The site on this bacterial EVE domain-containing protein poses a problem of mixed chemistry. A hydrophobic patch of phenylalanine, valine and leucine lies beside two glutamates on a helix, so a binder must cover nonpolar surface while accommodating charged groups that are costly to strip of water.

Target sequence: MDHIVYVDTQSREMEQLLKGEKIMIVRTASGRKIPFNRVENGDRLFFTQNNGEGLILASALVKQVTQFGPVNRELSFEILKNHQSQLNLSERQFNRWGGKRYLVLVEMDSLQKIHPFKFNRSAFHNMDDWLPVGNIETVKE

Starting nanobody: QVQLQESGGGLVQPGGSLRLSCAASGSDISDLLVGWYRQPPGKQREWVATITTDGSANYADSVKGRFAISRDNAKNTVYLQMNDLKPEDTAVYYCNAWLGGRPSWGQGTQVTVSS

The predicted pose of the binder on its target:
């Protein structure tokens, strides 16, 4: 399964991925929000920035998915702390993602810059920053 | 540095019970964040339970009320008591431990729930 993943322009998350400084992505919520139970080992990730351009700039393979929940606030932060060498979160992002009851940790492999292409966001009726898309070719513009 | 060895897996009928053990060496178990994970056939590894250094336990929804994680400091061992076992609990069970942000994993023990 293919996924479109929005990364944070302000924290330079795309640059960190491309430099190998970040090899894990986290998503958290108070409930079982996507990608919880929707991303698996061997899936493909296609990265776009949260800058409105709609450009896919990089891809990776999902190497390992680890999910936690429900956890209390203290353990939620401790999980992020223990994975920080892979996550490389800024203090702002650590506080954004930490403390939630459900966590999805996605370790990546084969991260590579790709020839940019646009995708059709209007096919999605939500504002989510993680989009399971099945096959990326179905949403490529 | 921390070495972990799982034991206690086996074949059990639905509704049955097993107790898994995770024996630690190279560090006191009371200093470790210890968790149990499982990998069902053909599926990715999933979190089951964690016991913190202060003894607080957290459980995945799928096992809450059926499984209990505990620690025996005298034996330097963490246990996973598994009750009311179901076919979907069939998996290889792994323990891991965190010391200073560095994980150590055991080799795993097979649990099979089948009639």
């Amino acid at each position: 399964m293919d996924h479109i993943v929005y990364v944070d322009t302000q924290s330079r998350e795309m640059e960190q991925l491309l430099k190998g400084e970040k090899i894990m992505i986290v998503r958290t919520a108070s409930g079982r929000k996507i990608p919880f139970n929707r991303v698996e080992n061997g899936d493909r990730l296609f990265f776009t920035q949260n800058n409105g351009e709609g450009l896919i700039l990089a891809s990776a393979l999902v190497k390992q998915v680890t999910q936690f929940g429900p956890v209390n606030r203290e353990l939620s932060f401790e999980i992020l702390k223990n994975h920080q060498s892979q996550l490389n979160l800024s203090e702002r992002q650590f506080n954004r993602w930490g403390g939630k009851r459900y966590l999805v940790l996605v370790e990546m492999d084969s991260l590579q810059k790709i020839h940019p292409f646009k995708f059709n966001r209007s096919a999605f009726h939500n504002m989510d920053d993680w989009l399971p898309v099945g096959n990326i070719e179905t949403v490529k513009e | 540095q921390v070495q972990l060895q799982e034991s206690g897996g086996g074949l059990v009928q639905p509704g049955g019970s097993l107790r898994l053990s995770c024996a630690a060496s190279g560090s006191d178990i009371s200093d470790l964040l210890v968790g149990w994970y499982r990998q069902p056939p053909g599926k990715q590894r999933e979190w089951v339970a964690t016991i913190t250094t202060d003894g607080s336990a957290n459980y995945a929804d799928s096992v809450k009320g059926r499984f209990a994680i505990s620690r025996d400091n005298a034996k330097n061992t963490v246990y996973l008591q598994m009750n009311d076992l179901k076919p979907e609990d069939t998996a290889v069970y792994y323990c891991n431990a965190w010391l200073g942000g560095r994980p150590s994993w055991g080799q795993g023990t097979q649990v099979t729930v089948s009639s």

Every binding verdict here is computed from a predicted structure; nothing is measured. Numbering is sequential along each chain rather than by an antibody scheme.

At the start, the binder's framework residues Y37 and W47 cover target F68, with W47 also reaching G69 and V71. Binder L33, T50 and N58 gather around target L75, binder D61 forms a salt bridge with target R32, and binder W98 rests against target N82 and H83. Each design makes one substitution in the parent, the best binder so far.

## Design 1: T50I

Binder T50, in CDR2, lies against target L75, and T50I replaces it with a larger, wholly nonpolar residue. The design is a poorer predicted binder, with no reliable placement on the target. Although isoleucine suits leucine chemically, the position may lack room or may need the hydroxyl.

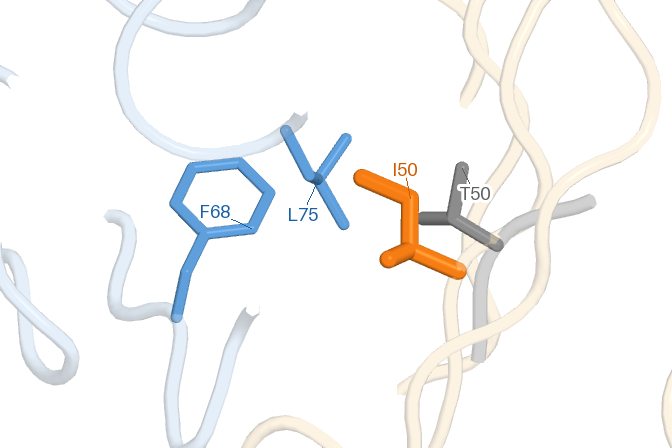
T50I near target F68 and L75, with the old side chain in gray, the new one in orange and target residues in blue. The close-ups each come from a single predicted structure, whose polar contacts are dashed; a bond that most other predictions lack is treated as absent in the text.

## Design 2: N58L

N58L removes a CDR2 amide that contacts target V71 and L75 and hydrogen-bonds to the backbone of target N72. The result is a poorer predicted binder whose docking is uncertain. A leucine side chain cannot form that hydrogen bond, and extra hydrophobicity apparently does not compensate.

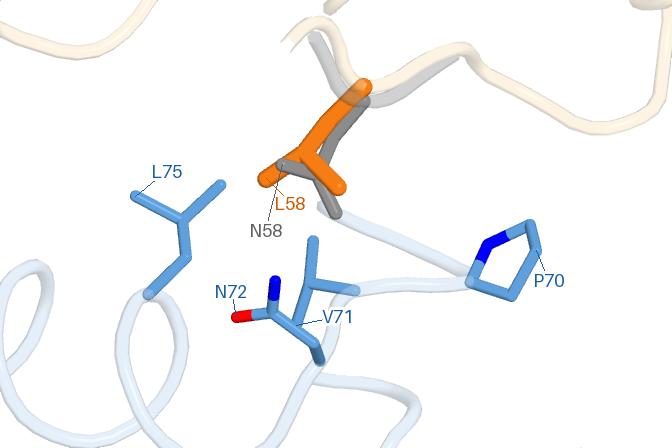
N58L laid onto the parent's pose, with target P70, V71, N72 and L75.

## Design 3: S56T

Binder S56, also in CDR2, only grazes target N72. S56T keeps its hydroxyl and adds a methyl group. This gives a poorer predicted binder with no well-defined complex. So light a contact explains little, though branching near the backbone may disturb the loop.

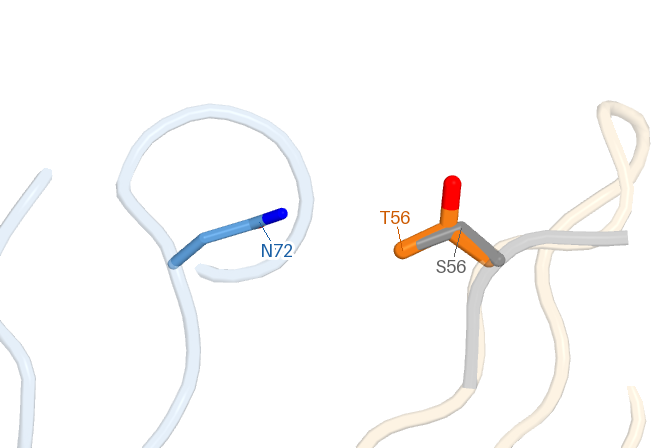
S56T beside target N72.

## Design 4: S56R

S56R exchanges the same serine, at the edge of target N72, for a long cationic side chain. It is a poorer predicted binder than the parent. No dependable contacts emerge, and any attraction to the nearby target glutamates is perhaps outweighed by arginine's bulk.

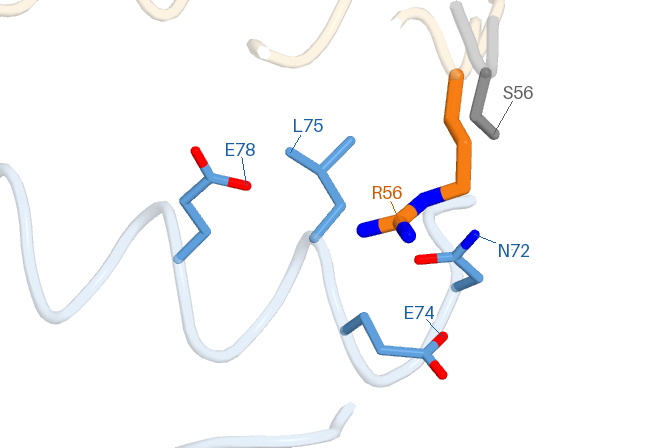
S56R with target N72, E74, L75 and E78.

## Design 5: L33A

In CDR1, binder L33 rests on target L75 and E78, and L33A trims its side chain to a methyl group. The trimmed design is a poorer predicted binder and cannot be placed with confidence. Alanine is probably too short to cover this part of the helix.

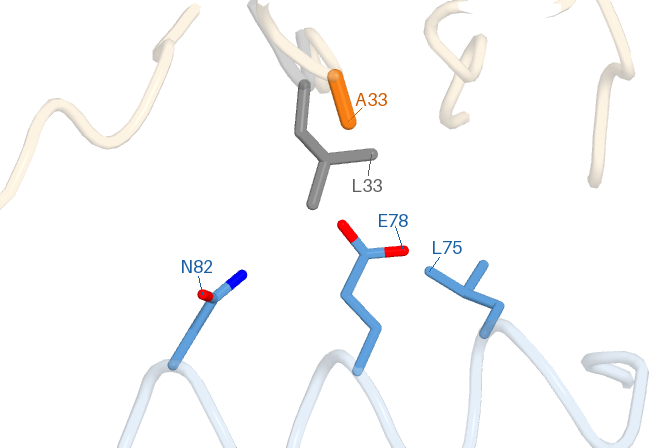
L33A superimposed on the parent's pose, with target L75, E78 and N82.

## Design 6: Y59E

Y59E puts a carboxylate in place of a CDR2 tyrosine that brushes target G69 and P70. A poorer predicted binder results, its orientation unresolved. The old contacts are too slight to explain this, but added negative charge may be unwelcome near a partly acidic site.

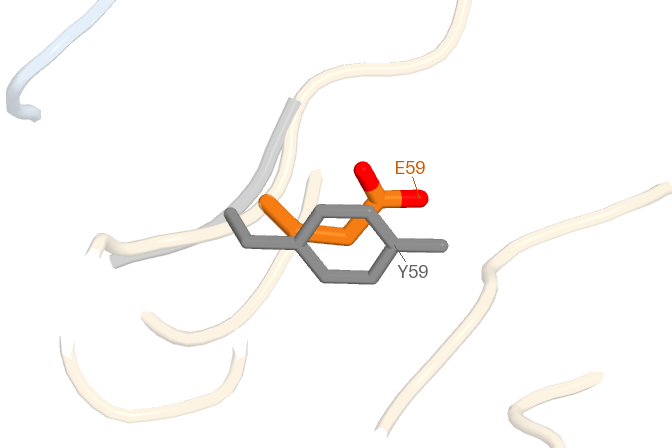
Y59E, with no target residue close enough to be drawn.

## Design 7: S56N

S56N offers a neutral amide where the binder's serine skims target N72. This design is a poorer predicted binder, again without a trustworthy complex. Threonine, arginine and asparagine differ in chemistry but are all larger than serine, which suggests a limit on size.

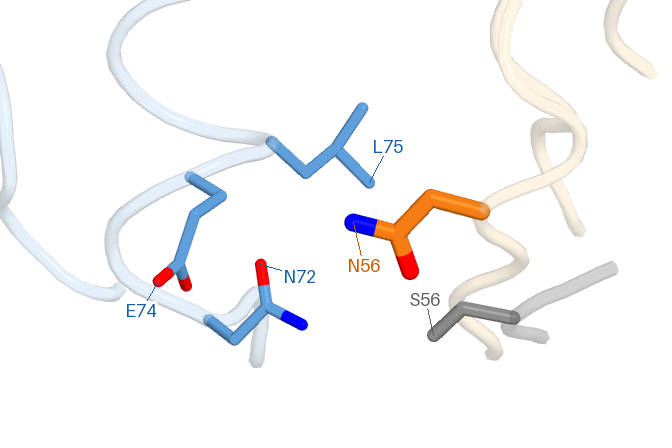
S56N near target N72, E74 and L75.

## Design 8: D54S

Binder D54, in CDR2, holds its negative charge close to that of target E74. D54S replaces the carboxylate with a hydroxyl. The design is a better predicted binder and becomes the parent.

S54 now hydrogen-bonds to E74, and binder T52 settles against target L75. Binder L33 loses its contact with target E78, and binder Q44 its hydrogen bond to the backbone of target V39. Turning a repulsion into a hydrogen bond likely outweighs both losses, since a neutral donor can replace some of the water around a carboxylate.

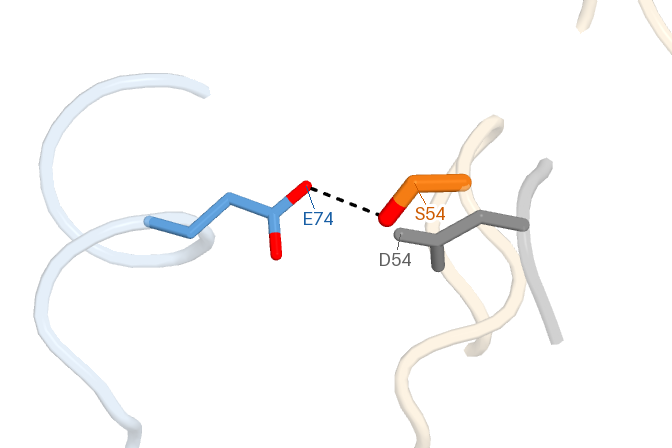
D54S beside target E74.

## Design 9: T50F

T50F introduces an aromatic ring where the binder's threonine meets target L75. It is a far poorer predicted binder than the new parent, and no credible docking is found. Together with T50I, this points to a tight space in which added bulk costs more than hydrophobic contact returns.

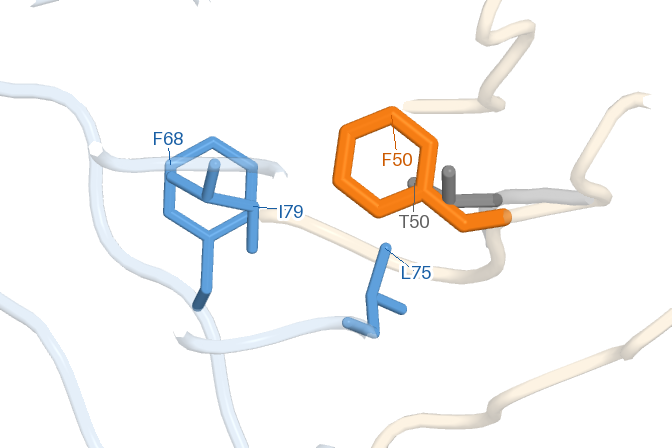
T50F with target F68, L75 and I79.

## Design 10: T53S

Binder T53, in CDR2, makes glancing contact with target E78, and T53S removes its methyl group. The design is a better predicted binder, so the substitution is carried forward with D54S. S53 has no persistent target contact in this model, but binder L33 regains its contact with E78. The smaller residue may let the loops sit more closely on the helix.

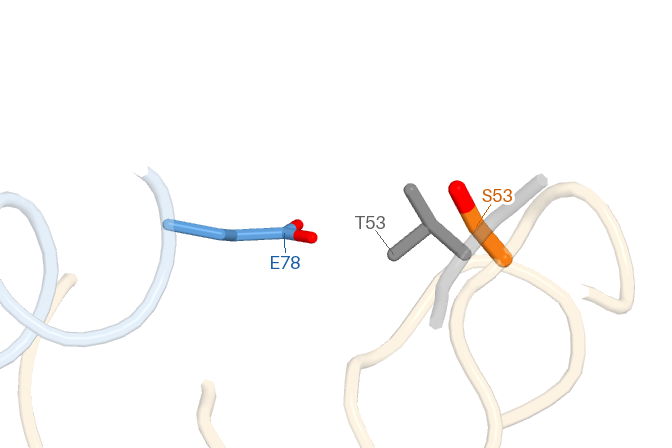
T53S beside target E78.

## Design 11: S56A

In the current parent, binder S56 hydrogen-bonds to target N72. S56A deletes the hydroxyl responsible. The outcome is a poorer predicted binder, in which A56 makes no lasting contact with the target. Small size alone thus seems insufficient: all four replacements are consistent with a need for a compact, unbranched hydrogen-bonding residue.

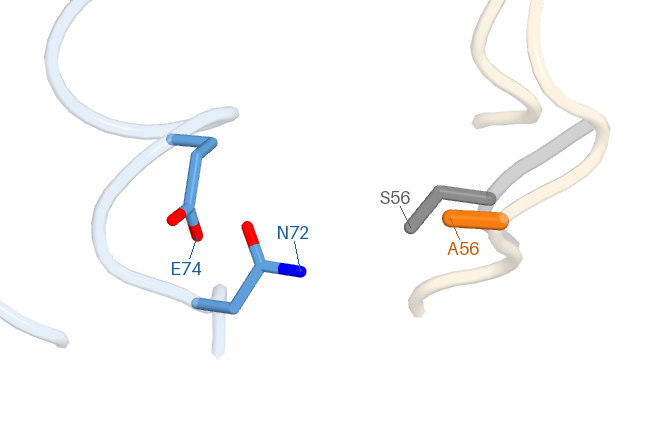
S56A with target N72 and E74.

## Design 12: G101S

G101S adds a small polar side chain to a CDR3 glycine that lightly contacts target N82. This is a better predicted binder and becomes the parent, retaining D54S and T53S.

S101 only brushes target N82 and S85, while binder S56 gains a hydrogen bond to target E74. The local contacts do not account for the improvement. Serine is less flexible than glycine and may help by steadying CDR3.

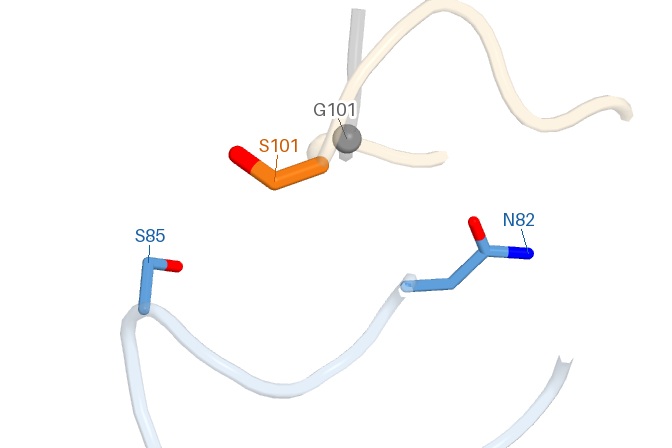
G101S near target N82 and S85.

## Design 13: P103V

Binder P103, in CDR3, has no consistent target contact, and P103V exchanges its ring for a branched side chain. The design is about as good a predicted binder as the parent, which is retained. V103 likewise stays clear of the target, probably explaining the tolerance, although the bond from binder S56 to target E74 disappears.

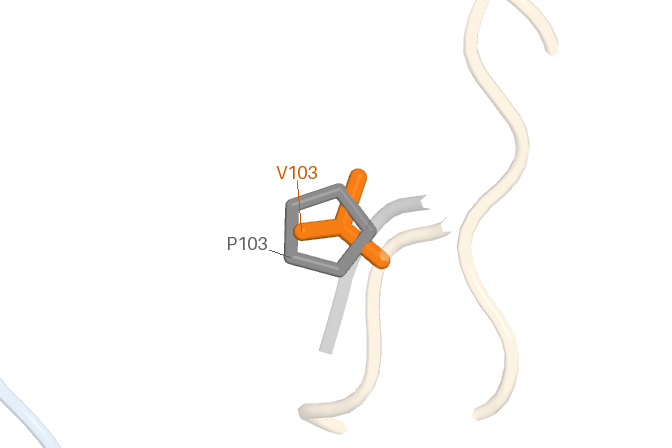
P103V, with no target residue near enough to show.

## Design 14: D28S

D28S removes a negative charge from a CDR1 position that does not steadily engage the target. Predicted binding is essentially unchanged, and the parent stays. S28 finds no partner, and binder S56 loses its bond to target E74. The contrast with D54S suggests that removing an aspartate helps where it faces a like charge.

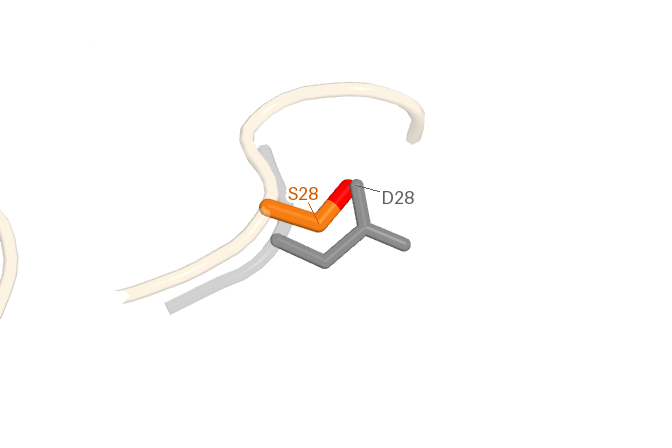
D28S, with no target residue within drawing range.

## Design 15: D31T

Binder D31 is another CDR1 aspartate without a regular target partner, and D31T makes it neutral. The design is neither a better nor a poorer predicted binder and is not adopted. T31 gains no stable contact, while hydrogen bonds from binder S53 to target E78 and binder S56 to target E74, both present in the parent, drop out. These two bonds may contribute only modestly.

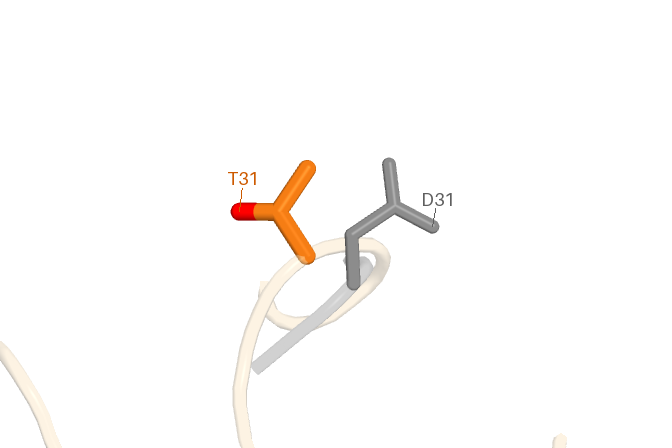
D31T, with no target residue close enough to appear.

## Design 16: Y59R

Binder Y59 now just reaches target P70, and Y59R replaces it with a cation. The design is a comparable predicted binder, leaving the parent in place. R59 grazes target G69 and P70. Binder T52 and S56 lose their hydrogen bonds to target E74, as does binder S53 to target E78. Since arginine is tolerated and glutamate is not, charge may matter more than the ring, though the two designs have different parents.

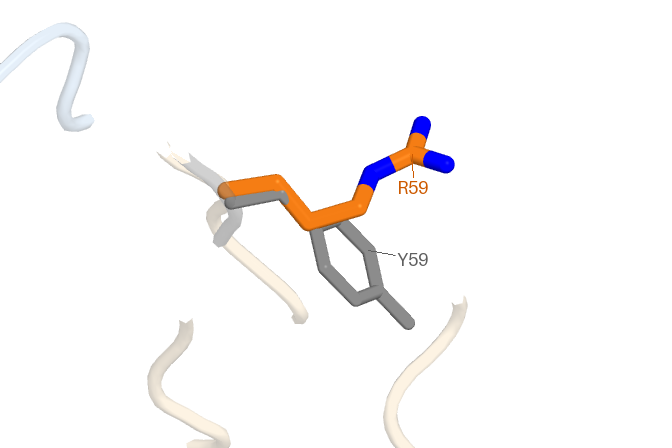
Y59R, with no target residue sufficiently close to be drawn.

## Design 17: S53W

S53W places a large indole where the binder's serine hydrogen-bonds to target E78. The result is a far poorer predicted binder with no reliable bound arrangement. Other designs lose that bond at little cost, so crowding is the likelier cause, in keeping with the preference for serine over threonine here.

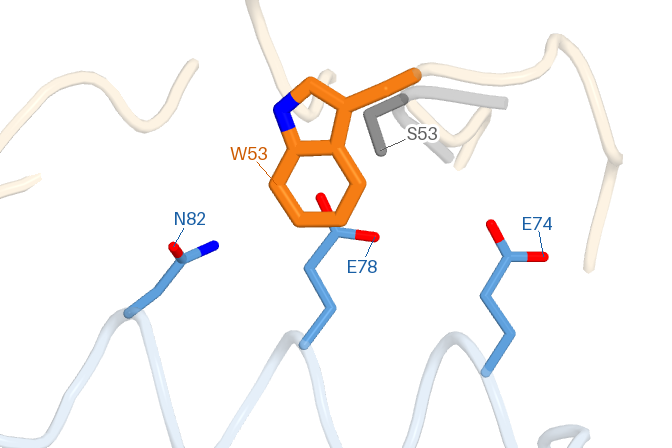
S53W laid onto the parent's pose, with target E74, E78 and N82.

## The resulting interface

The best overall is design 12, which carries T53S, D54S and G101S. It is a far better predicted binder than the starting nanobody, and its interface is modelled with confidence.

Final sequence: QVQLQESGGGLVQPGGSLRLSCAASGSDISDLLVGWYRQPPGKQREWVATITSSGSANYADSVKGRFAISRDNAKNTVYLQMNDLKPEDTAVYYCNAWLGSRPSWGQGTQVTVSS

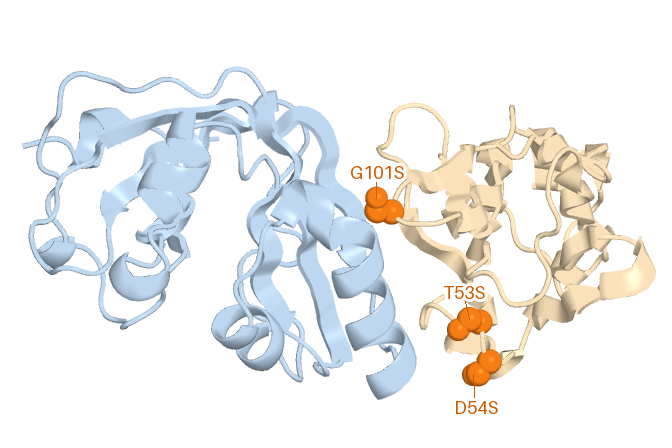
The whole final complex, with the target in pale blue, the binder in pale orange and the side chains from T53S, D54S and G101S as orange spheres.

## What the target asks of a binder

Over the hydrophobic patch, the predictions favor a close fit. Around target L75, they prefer the reach of leucine at binder position 33, a compact threonine at 50, and an asparagine at 58 that also bonds to the backbone of target N72. Binder Y37 and W47 cover target F68, while binder Q44, D61 and W98 engage target N41, R32 and N82, respectively. These five positions are never varied, so their preferences are untested.

Along the acidic helix, the predictions favor small, neutral hydrogen-bond donors in CDR2. Binder T52, S54 and S56 bond to target E74, and binder S53 bonds to target E78. Serine is also preferred to glycine at binder position 101, for reasons the contacts leave unclear, while the substitutions tried at 28, 31 and 103 make little difference.

In the binder, the predictions disfavor acidic residues at 54 and 59, added bulk at 50, 53 and 56, shortening of L33, and loss of the polar groups at 56 and 58.